# Substitutions in a minibinder against Entamoeba histolytica cysteine proteinase 1

The target, cysteine proteinase 1: APKAVDWRKKGKVTPIRDQGNCGSCYTFGSIAALEGRLLIEKGGDSETLDLSEEHMVQCTREDGNNGCNGGLGSNVYNYIMENGIAKESDYPYTGSDSTCRSDVKAFAKIKSYNRVARNNEVELKAAISQGLVDVSIDASSVQFQLYKSGAYTDKQCKNNYFALNHEVCAVGYGVVDGKECWIVRNSWGTGWGEKGYINMVIEGNTCGVATDPLYPTGVEYL

The starting binder, 87 residues: MKLKEVLEKLIKDLKKARSLSDEEKEKIYEYAIKHLEKGRGDFKDKVNANKLYTAAYMVIKAAYSGPPDYESYFKDFVELAEKIIKE

The predicted pose of the binder on its target:
């Protein structure tokens, strides 16, 4: 794997989104990875590609998710495998629970998804070198919520499966403040962190970045 | 391994999840991932497998964090699993 990767510098990352007061991070992390992989594998314009998080919030309950009260990106990908995902413009984000619309045209689809082996940061770097990766983290510490810039270290966050509480997207890795870091896309708008991003130090699976990574495969526009 | 055997093992393991170490809880979740993730070819089977996988996760997460919700999540998992075992 390369020493550094930053898909933002290659025009393969869509603009930062804002989930608002809805516990929909599982749609934002999973969809960001899908958008990136579409751009890498199939092309398009990173500034205008915008898939519908609302579609996933409202329509993946039968897959096991709970709308604005949380869910899993794996369930989002399972839904997209079967049904595809609409454009944001066709199913706009509301930030609240409502009923699933059944009359929405799919714009993209996936064939499957893969998991990166648990706690394997070498394999995670290899996956990120091929495209964006949906990751889950323990974001519960005040340090994470108040993050502004630089290399992030956190001795309070945990890294087991059951401490993970926020789903985000790894868009690269590189050196920040002399420390190797994951470059992680959040969904709390551009006013948080480094214009919506956080550089999380690669050290002992910090905050669980390498605990439960996944990414879609066989991505295609419809 | 047949789905009935998977679910019977999960019911057994999840019943004692609150007394298990963190590592043991993680092994139960990895077992659920291995056998239940990525639903089947038809929508009904896919939905049941995904709901079971998510329900197992919720039981273990409640067991890890220690709130009283564990009993409710475990009951939900068992009800869903037994419905499928009977099919």
């Amino acid at each position: 794997a390369p020493k550094a990767v930053d898909w933002r510098k290659k025009g393969k990352v869509t603009p930062i989104r804002d989930q608002g007061n809805c516990g929909s991070c599982y749609t934002f992390g999973s969809i960001a990875a899908l958008e990136g992989r579409l751009l890498i594998e199939k092309g398009g314009d990173s500034e205008t590609l915008d898939l519908s998080e609302e579609h996933m919030v409202q329509c993946t309950r039968e897959d096991g998710n709970n709308g604005c009260n949380g869910g899993l990106g794996s369930n989002v990908y399972n839904y997209i495998m079967e049904n595809g995902i609409a454009k944001e413009s066709d199913y706009p984000y509301t930030g609240s629970d409502s009923t699933c619309r059944s009359d929405v045209k799919a714009f993209a689809k996936i064939k499957s998804y893969n998991r990166v082996a648990r706690n394997n940061e070498v394999e995670l770097k290899a996956a990120i070198s091929q495209g964006l990766v949906d990751v889950s983290i323990d974001a519960s510490s005040v340090q994470f919520q108040l993050y502004k810039s630089g290399a992030y270290t956190d001795k309070q966050c945990k890294n087991n499966y059951f401490a993970l509480n926020h789903e985000v997207c790894a868009v690269g890795y590189g050196v920040v403040d002399g420390k190797e870091c994951w470059i992680v896309r959040n969904s709390w708008g551009t006013g948080w962190g480094e214009k919506g991003y956080i550089n999380m130090v690669i050290e002992g699976n910090t905050c669980g970045v390498a605990t439960d990574p996944l990414y879609p495969t066989g991505v295609e526009y419809l | 391994m047949k789905l009935k055997e998977v679910l019977e093992k999960l019911i057994k393991d999840l019943k004692k999840a609150r007394s298990l170490s963190d590592e043991e809880k993680e092994k139960i979740y990895e077992y659920a991932i291995k056998h239940l993730e990525k639903g089947r070819g038809d929508f009904k089977d896919k939905v049941n497998a995904n709901k079971l996988y998510t329900a197992a996760y919720m039981v273990i997460k409640a067991a890890y964090s220690g709130p009283p919700d564990y009993e409710s999540y475990f009951k939900d998992f068992v009800e869903l699993a037994e419905k499928i075992i009977k099919e």

Binder helices 2 and 3 form the interface. At one end they surround target Y161 and F162; in the middle they cross target L72, Y113 and the basic R115 and R118; at the other end they meet the target's acidic E62 and D63. Below, target residues are labelled as such, and all others are the binder's.

The structures, and every verdict on binding, are computed rather than measured. Each design is made from the best so far, the reference, which carries on unless replaced.

## 1. K38Q, Y64S

K38 hydrogen-bonds to the backbone of target Y113, and Y64 lies against target N160, F162 and A163. When you put both substitutions into the binder, predicted affinity holds. Q38 and S64 only graze the target, so the old contacts seem dispensable, though a new hydrogen bond from R40 to target N78 may compensate.

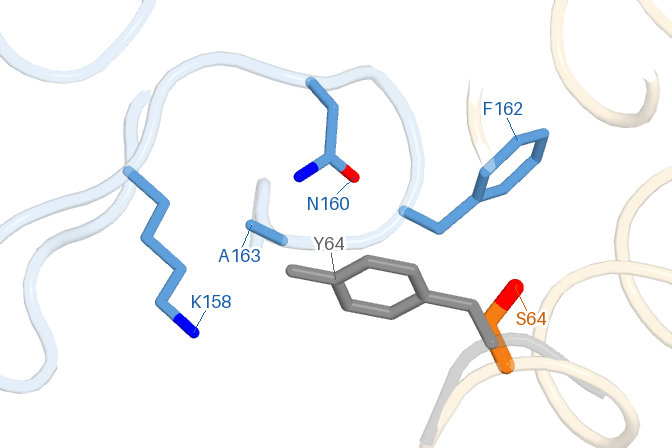
Y64S, with the old side chain gray, the new one orange, and target K158, N160, F162 and A163 blue. Throughout, dashed lines are the polar contacts of just the one model drawn; the description keeps to bonds found in a majority of the models.

## 2. I33T, K38V

I33 rests on target R115, and K38 on target Y113. Taken together, the substitutions appear to disfavor binding strongly in the prediction. No reliable pose emerges, so contacts cannot explain why. Threonine and valine are both poor helix formers and might unsettle helix 2.

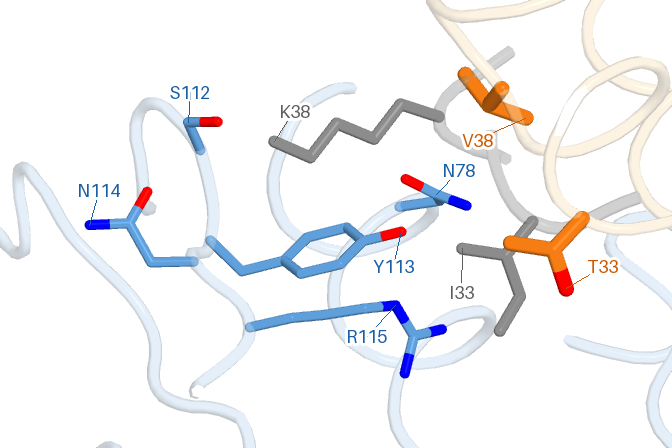
K38V and I33T near target Y113 and R115.

## 3. V47K, T54Y, I60L

V47 touches target E62, T54 meets target G64 and N75, and I60 leans on target F162. This variant is predicted to be a far stronger binder and becomes the reference. K47 forms salt bridges with target E62 and D63, Y54 spreads across target G64, G71 and L72, and L60 keeps the existing contact. Charge pairing and a ring lying flat on glycines could both help, but their shares cannot be separated.

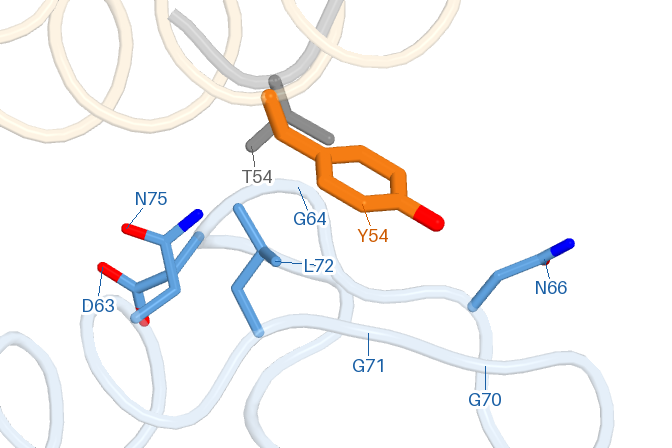
T54Y with target G64, G71, L72 and N75.

## 4. Y29A, I33E, E37D, G41E

Y29 sits against target Y161 and F162, I33 and E37 meet target R115, and G41 has no steady partner. For this variant, the modelled interface binds worse. D37 keeps the salt bridge to target R115, while E33 gains one to target R118 but approaches the target's acidic D212. That repulsion, or the loss of bulk at 29, may be responsible.

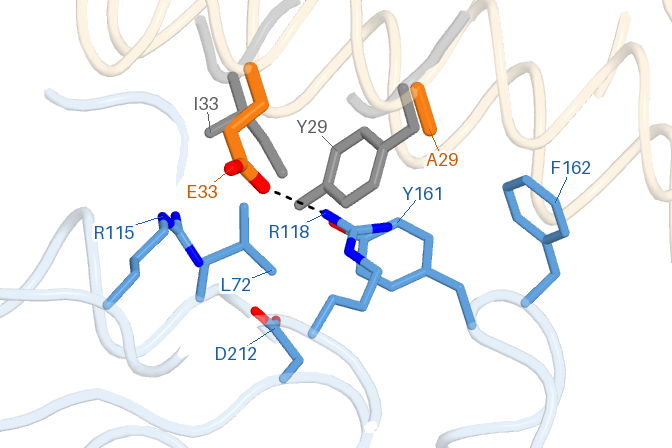
Y29A and I33E among target R115, R118, Y161, F162 and D212.

## 5. N50G, A55K

N50 hydrogen-bonds to target D63, N75 and N78; A55 makes no lasting contact. The prediction is an improvement, and both substitutions carry forward. G50 only brushes the target and K55 finds no partner, so local contacts do not explain the gain. The helices may settle differently, since Y57 now bonds to the backbone of target L164 and R40 rests on target N78.

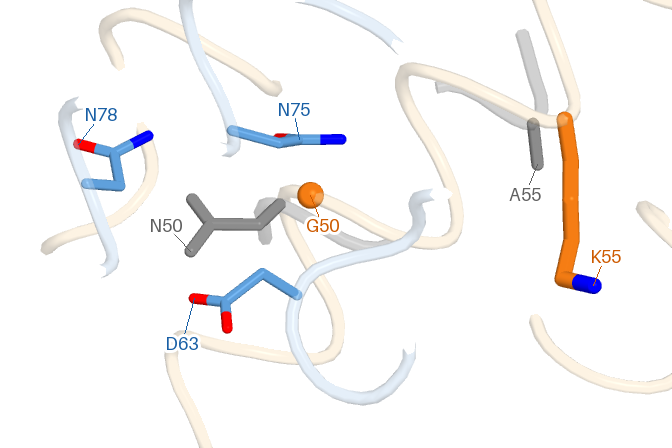
N50G and A55K, with target D63, N75 and N78.

## 6. K25L, G41K, Y53L, Y54F

K25 touches target F162, and G41 is free of the target. Both tyrosines contact target L72, and Y53 also hydrogen-bonds to target R115. The variant is expected to bind about as well as the reference. L25 stays on target F162, and L53 and F54 on target L72, suggesting that nonpolar contact matters more here than either hydroxyl.

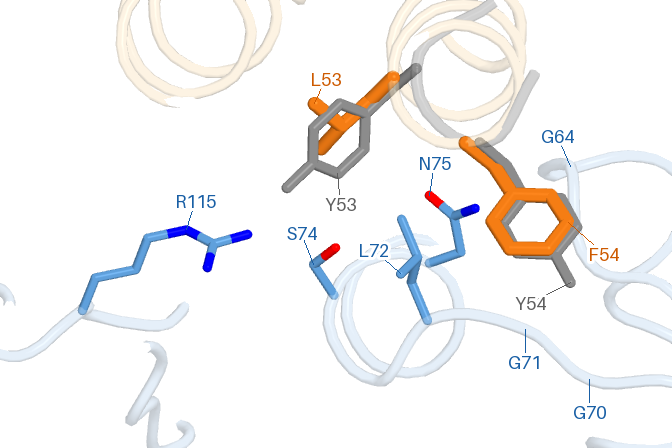
Y54F and Y53L beside target G71, L72 and R115.

## 7. K38D, G50N, L60W

K38 grazes target R115, G50 skims target D63, G64 and N75, and L60 contacts target F162. With these substitutions in the binder, predicted affinity falls sharply, and there is no dependable pose to inspect. Earlier designs accommodate N50, so suspicion falls more on the bulky tryptophan or the helix-weakening aspartate.

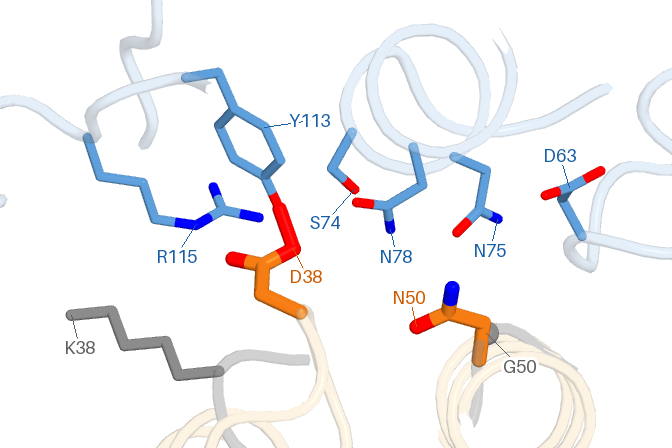
K38D and G50N with target D63, N75, Y113 and R115.

## 8. E26Y, E30Y, I33L, K51S

E26 pairs with target R118, E30 hydrogen-bonds to target Y161, I33 touches target R115 and Y161, and K51 lies along target E62 and G64. As a set, the substitutions appear to disfavor binding heavily in the model. Y26 trades the salt bridge for a hydrogen bond, Y30 disengages and L33 nearly does, while S51 bonds to the target backbone. A loosened helix 2 is the likely cost.

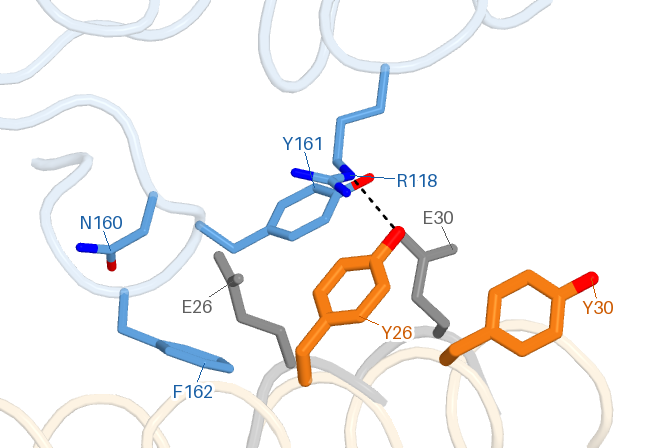
E26Y and E30Y near target R118, Y161 and F162.

## 9. Y29A, Y54F, P68D

Y29 contacts target Y161 and F162, Y54 covers target G64, G71 and L72, and P68 has no steady partner. This variant is computed to be a weaker binder than the reference. A29 loses target F162, and E26 and E30 lose packing against target Y161. Since Y54F is tolerated in design 6 and D68 makes no contact, the truncation at 29 is the likeliest cause.

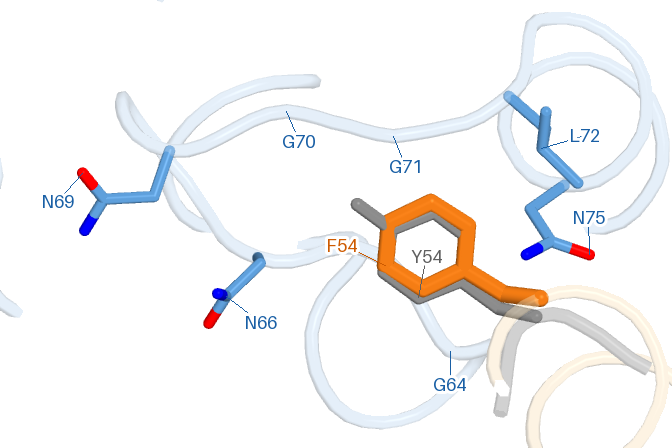
Y54F with target G64, G71 and L72.

## 10. Y53L, D69S

Y53 touches target L72 and bonds to target R115; D69, in helix 4, is off the interface. For this variant, the modelled interface binds much the same. L53 keeps target L72, again suggesting that the hydrogen bond is optional.

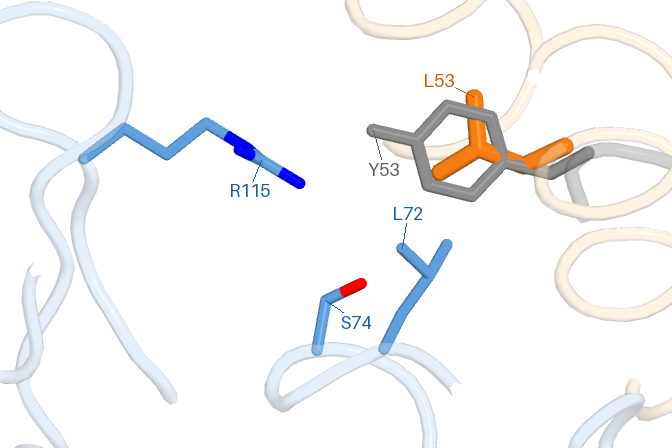
Y53L beside target L72, S74 and R115.

## 11. Y53K, D69E

Again Y53 starts out against target L72 and R115, with D69 uninvolved. The prediction is a setback. K53 hydrogen-bonds to target S74 but leaves target L72 and brings a positive charge near target R115. As E69 has no partner, that lost packing and repulsion probably explain the drop.

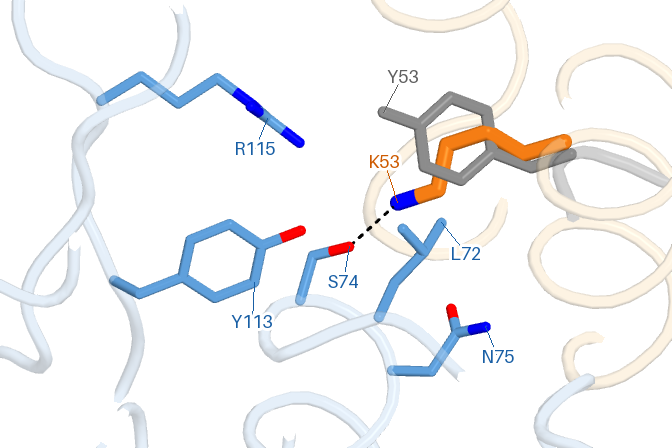
Y53K among target L72, S74 and R115.

## 12. E30V, K47H, Y53E, K61I

E30 bonds to target Y161, K47 touches target E62, Y53 meets target L72 and R115, and K61 bonds to the backbone of target F162 and L164. The variant is expected to match the reference in binding. E53 keeps target L72 and forms a salt bridge with target R115, while H47 bonds to target E82. These gains may offset the hydrogen bonds given up at 30 and 61.

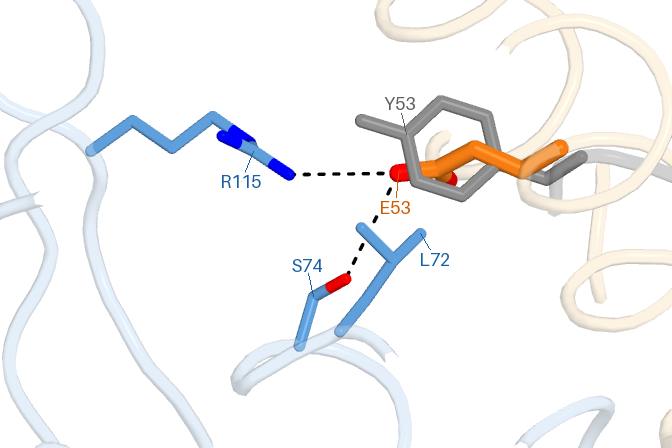
Y53E with target L72, S74 and R115.

## 13. R40S, K47R

R40 rests on target N78 and pairs with target E82; K47 touches target E62. When you make both substitutions, predicted affinity slips slightly. R47 keeps a positive charge against target E62 and D63, whereas S40 loses contact, so the missing salt bridge is the more plausible cause.

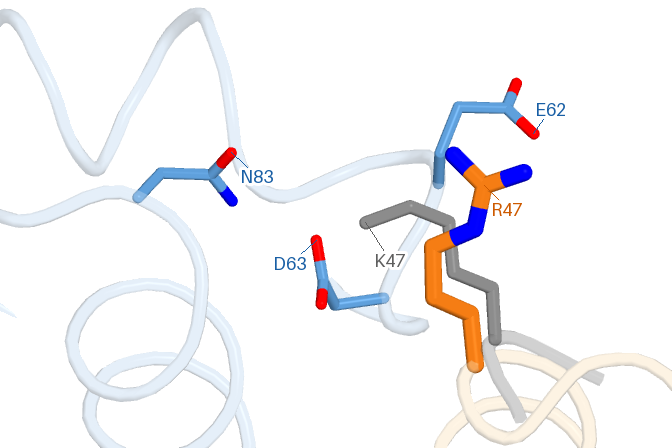
K47R near target E62, D63 and N83.

## 14. K25I, I33L, E37F, K61Y

K25 and K61 engage target F162, I33 lies on target R115 and Y161, and E37 bonds to target Y113 and pairs with target R115. Together, the substitutions are predicted to disfavor binding severely. No trustworthy pose remains to show why. Removing the acid at 37 is one candidate, though I33L also features in design 8.

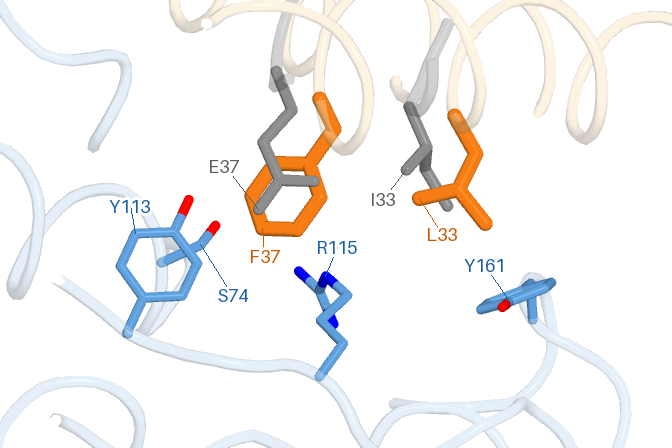
E37F and I33L with target Y113, R115 and Y161.

## 15. Y29W, D45N, Y53L, D69E

Y29 contacts target Y161 and F162, Y53 contacts target L72 and R115, and neither aspartate has a steady partner. This variant is modelled as a weaker binder. W29 keeps both aromatic neighbors, but I33 loses target Y161. With Y53L tolerated elsewhere, the larger ring may fit poorly; D69E, shared with design 11, cannot be excluded.

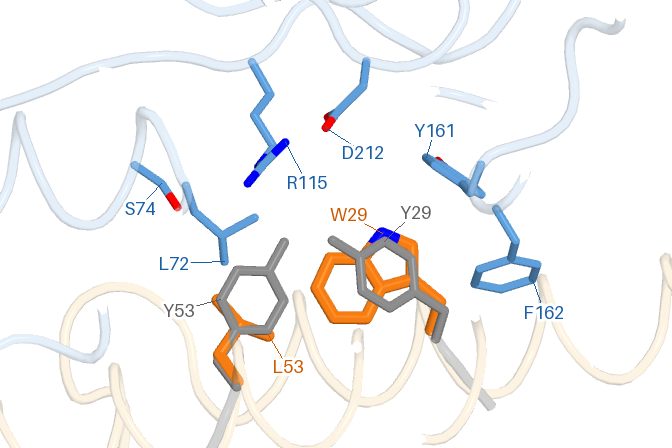
Y29W and Y53L among target L72, R115, Y161 and F162.

## 16. Y29I, Y53L, Y54F

Y29 lies against target Y161 and F162, while Y53 and Y54 share target L72. For this variant, the computed interface binds about as well as before. All three replacements keep those partners, which suggests that position 29 needs suitable hydrophobic bulk but can do without a ring.

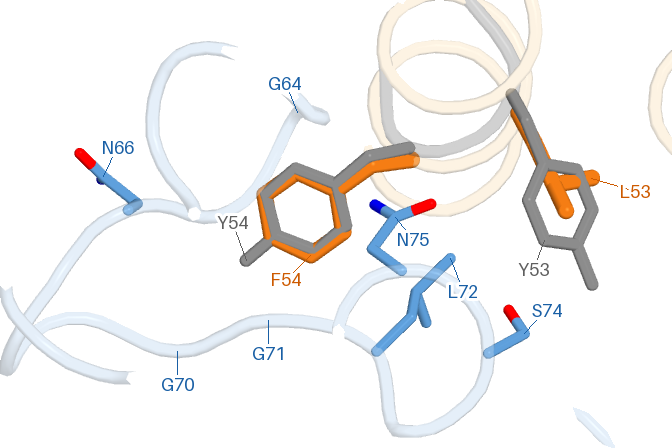
Y54F and Y53L beside target G64, G70, G71 and L72.

## 17. Y31F, D45N, S65H, D69S

None of the four original residues holds a steady contact with the target. The prediction is a slight improvement, and this becomes the reference. H65 takes over from K61 in hydrogen-bonding to the backbone of target F162, and K61 now packs against that residue. This may explain the small gain, although S65H is not tested alone.

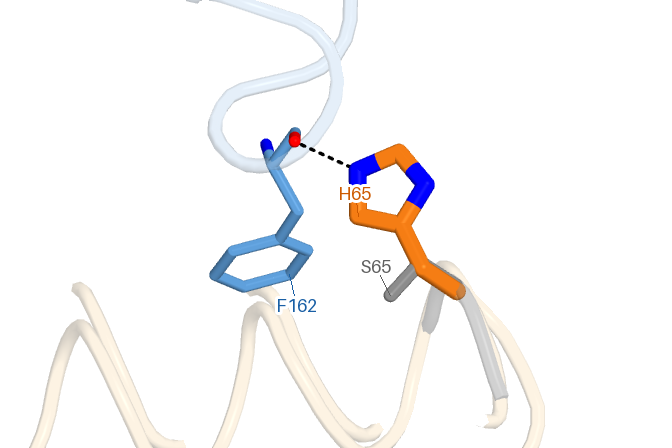
S65H next to target F162.

## 18. E37L, K47S, Y53Q, L60M

E37 and K47 form salt bridges with target R115 and D63 respectively, Y53 rests on target L72, and L60 on target F162. The variant is expected to bind far less tightly than the reference. M60 keeps its contact, but L37, S47 and Q53 scarcely reach the target. Losing the charge pairs and central packing together probably accounts for the fall.

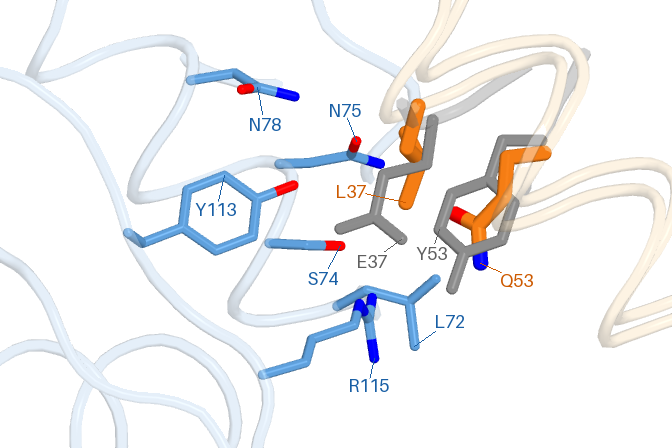
E37L and Y53Q with target L72, S74, Y113 and R115.

## What the target wants

Design 17 is the best overall, with predicted binding far better than the start. It carries V47K, T54Y and I60L from design 3, N50G and A55K from design 5, and its own Y31F, D45N, S65H and D69S.

Its sequence: MKLKEVLEKLIKDLKKARSLSDEEKEKIYEFAIKHLEKGRGDFKNKKNAGKLYYKAYMVLKAAYHGPPSYESYFKDFVELAEKIIKE

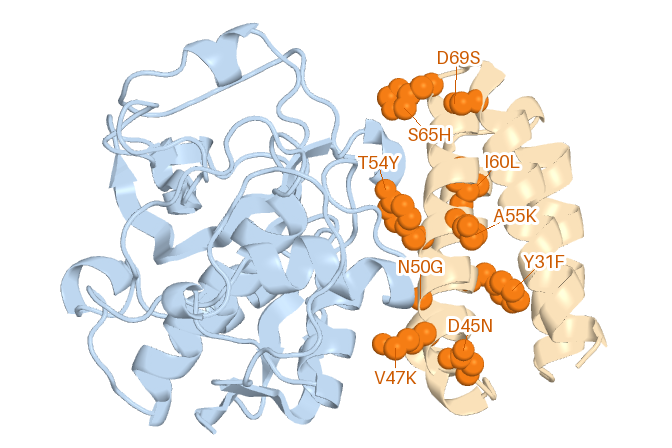
The whole final complex, target pale blue and binder pale orange, with side chains that differ from the start as orange spheres.

Because substitutions come in groups, preferences at single positions are inferences. Around target Y161 and F162, the predictions favor fitted hydrophobic side chains: tyrosine or isoleucine at 29 and leucine at 60, supported by Y57 and perhaps H65. Over the target's glycines and L72, they favor an aromatic ring at 54, with glycine nearby at 50. Position 53 accepts tyrosine, leucine or glutamate, all of which keep contact with target L72.

Elsewhere the predictions favor complementary charge: acids at 26 and 37 facing target R118 and R115, with isoleucine between them at 33, and basic residues at 40 and 47 facing target E82, E62 and D63. They argue against alanine or tryptophan at 29, lysine at 53, and combinations that replace I33 or strip away the salt bridges.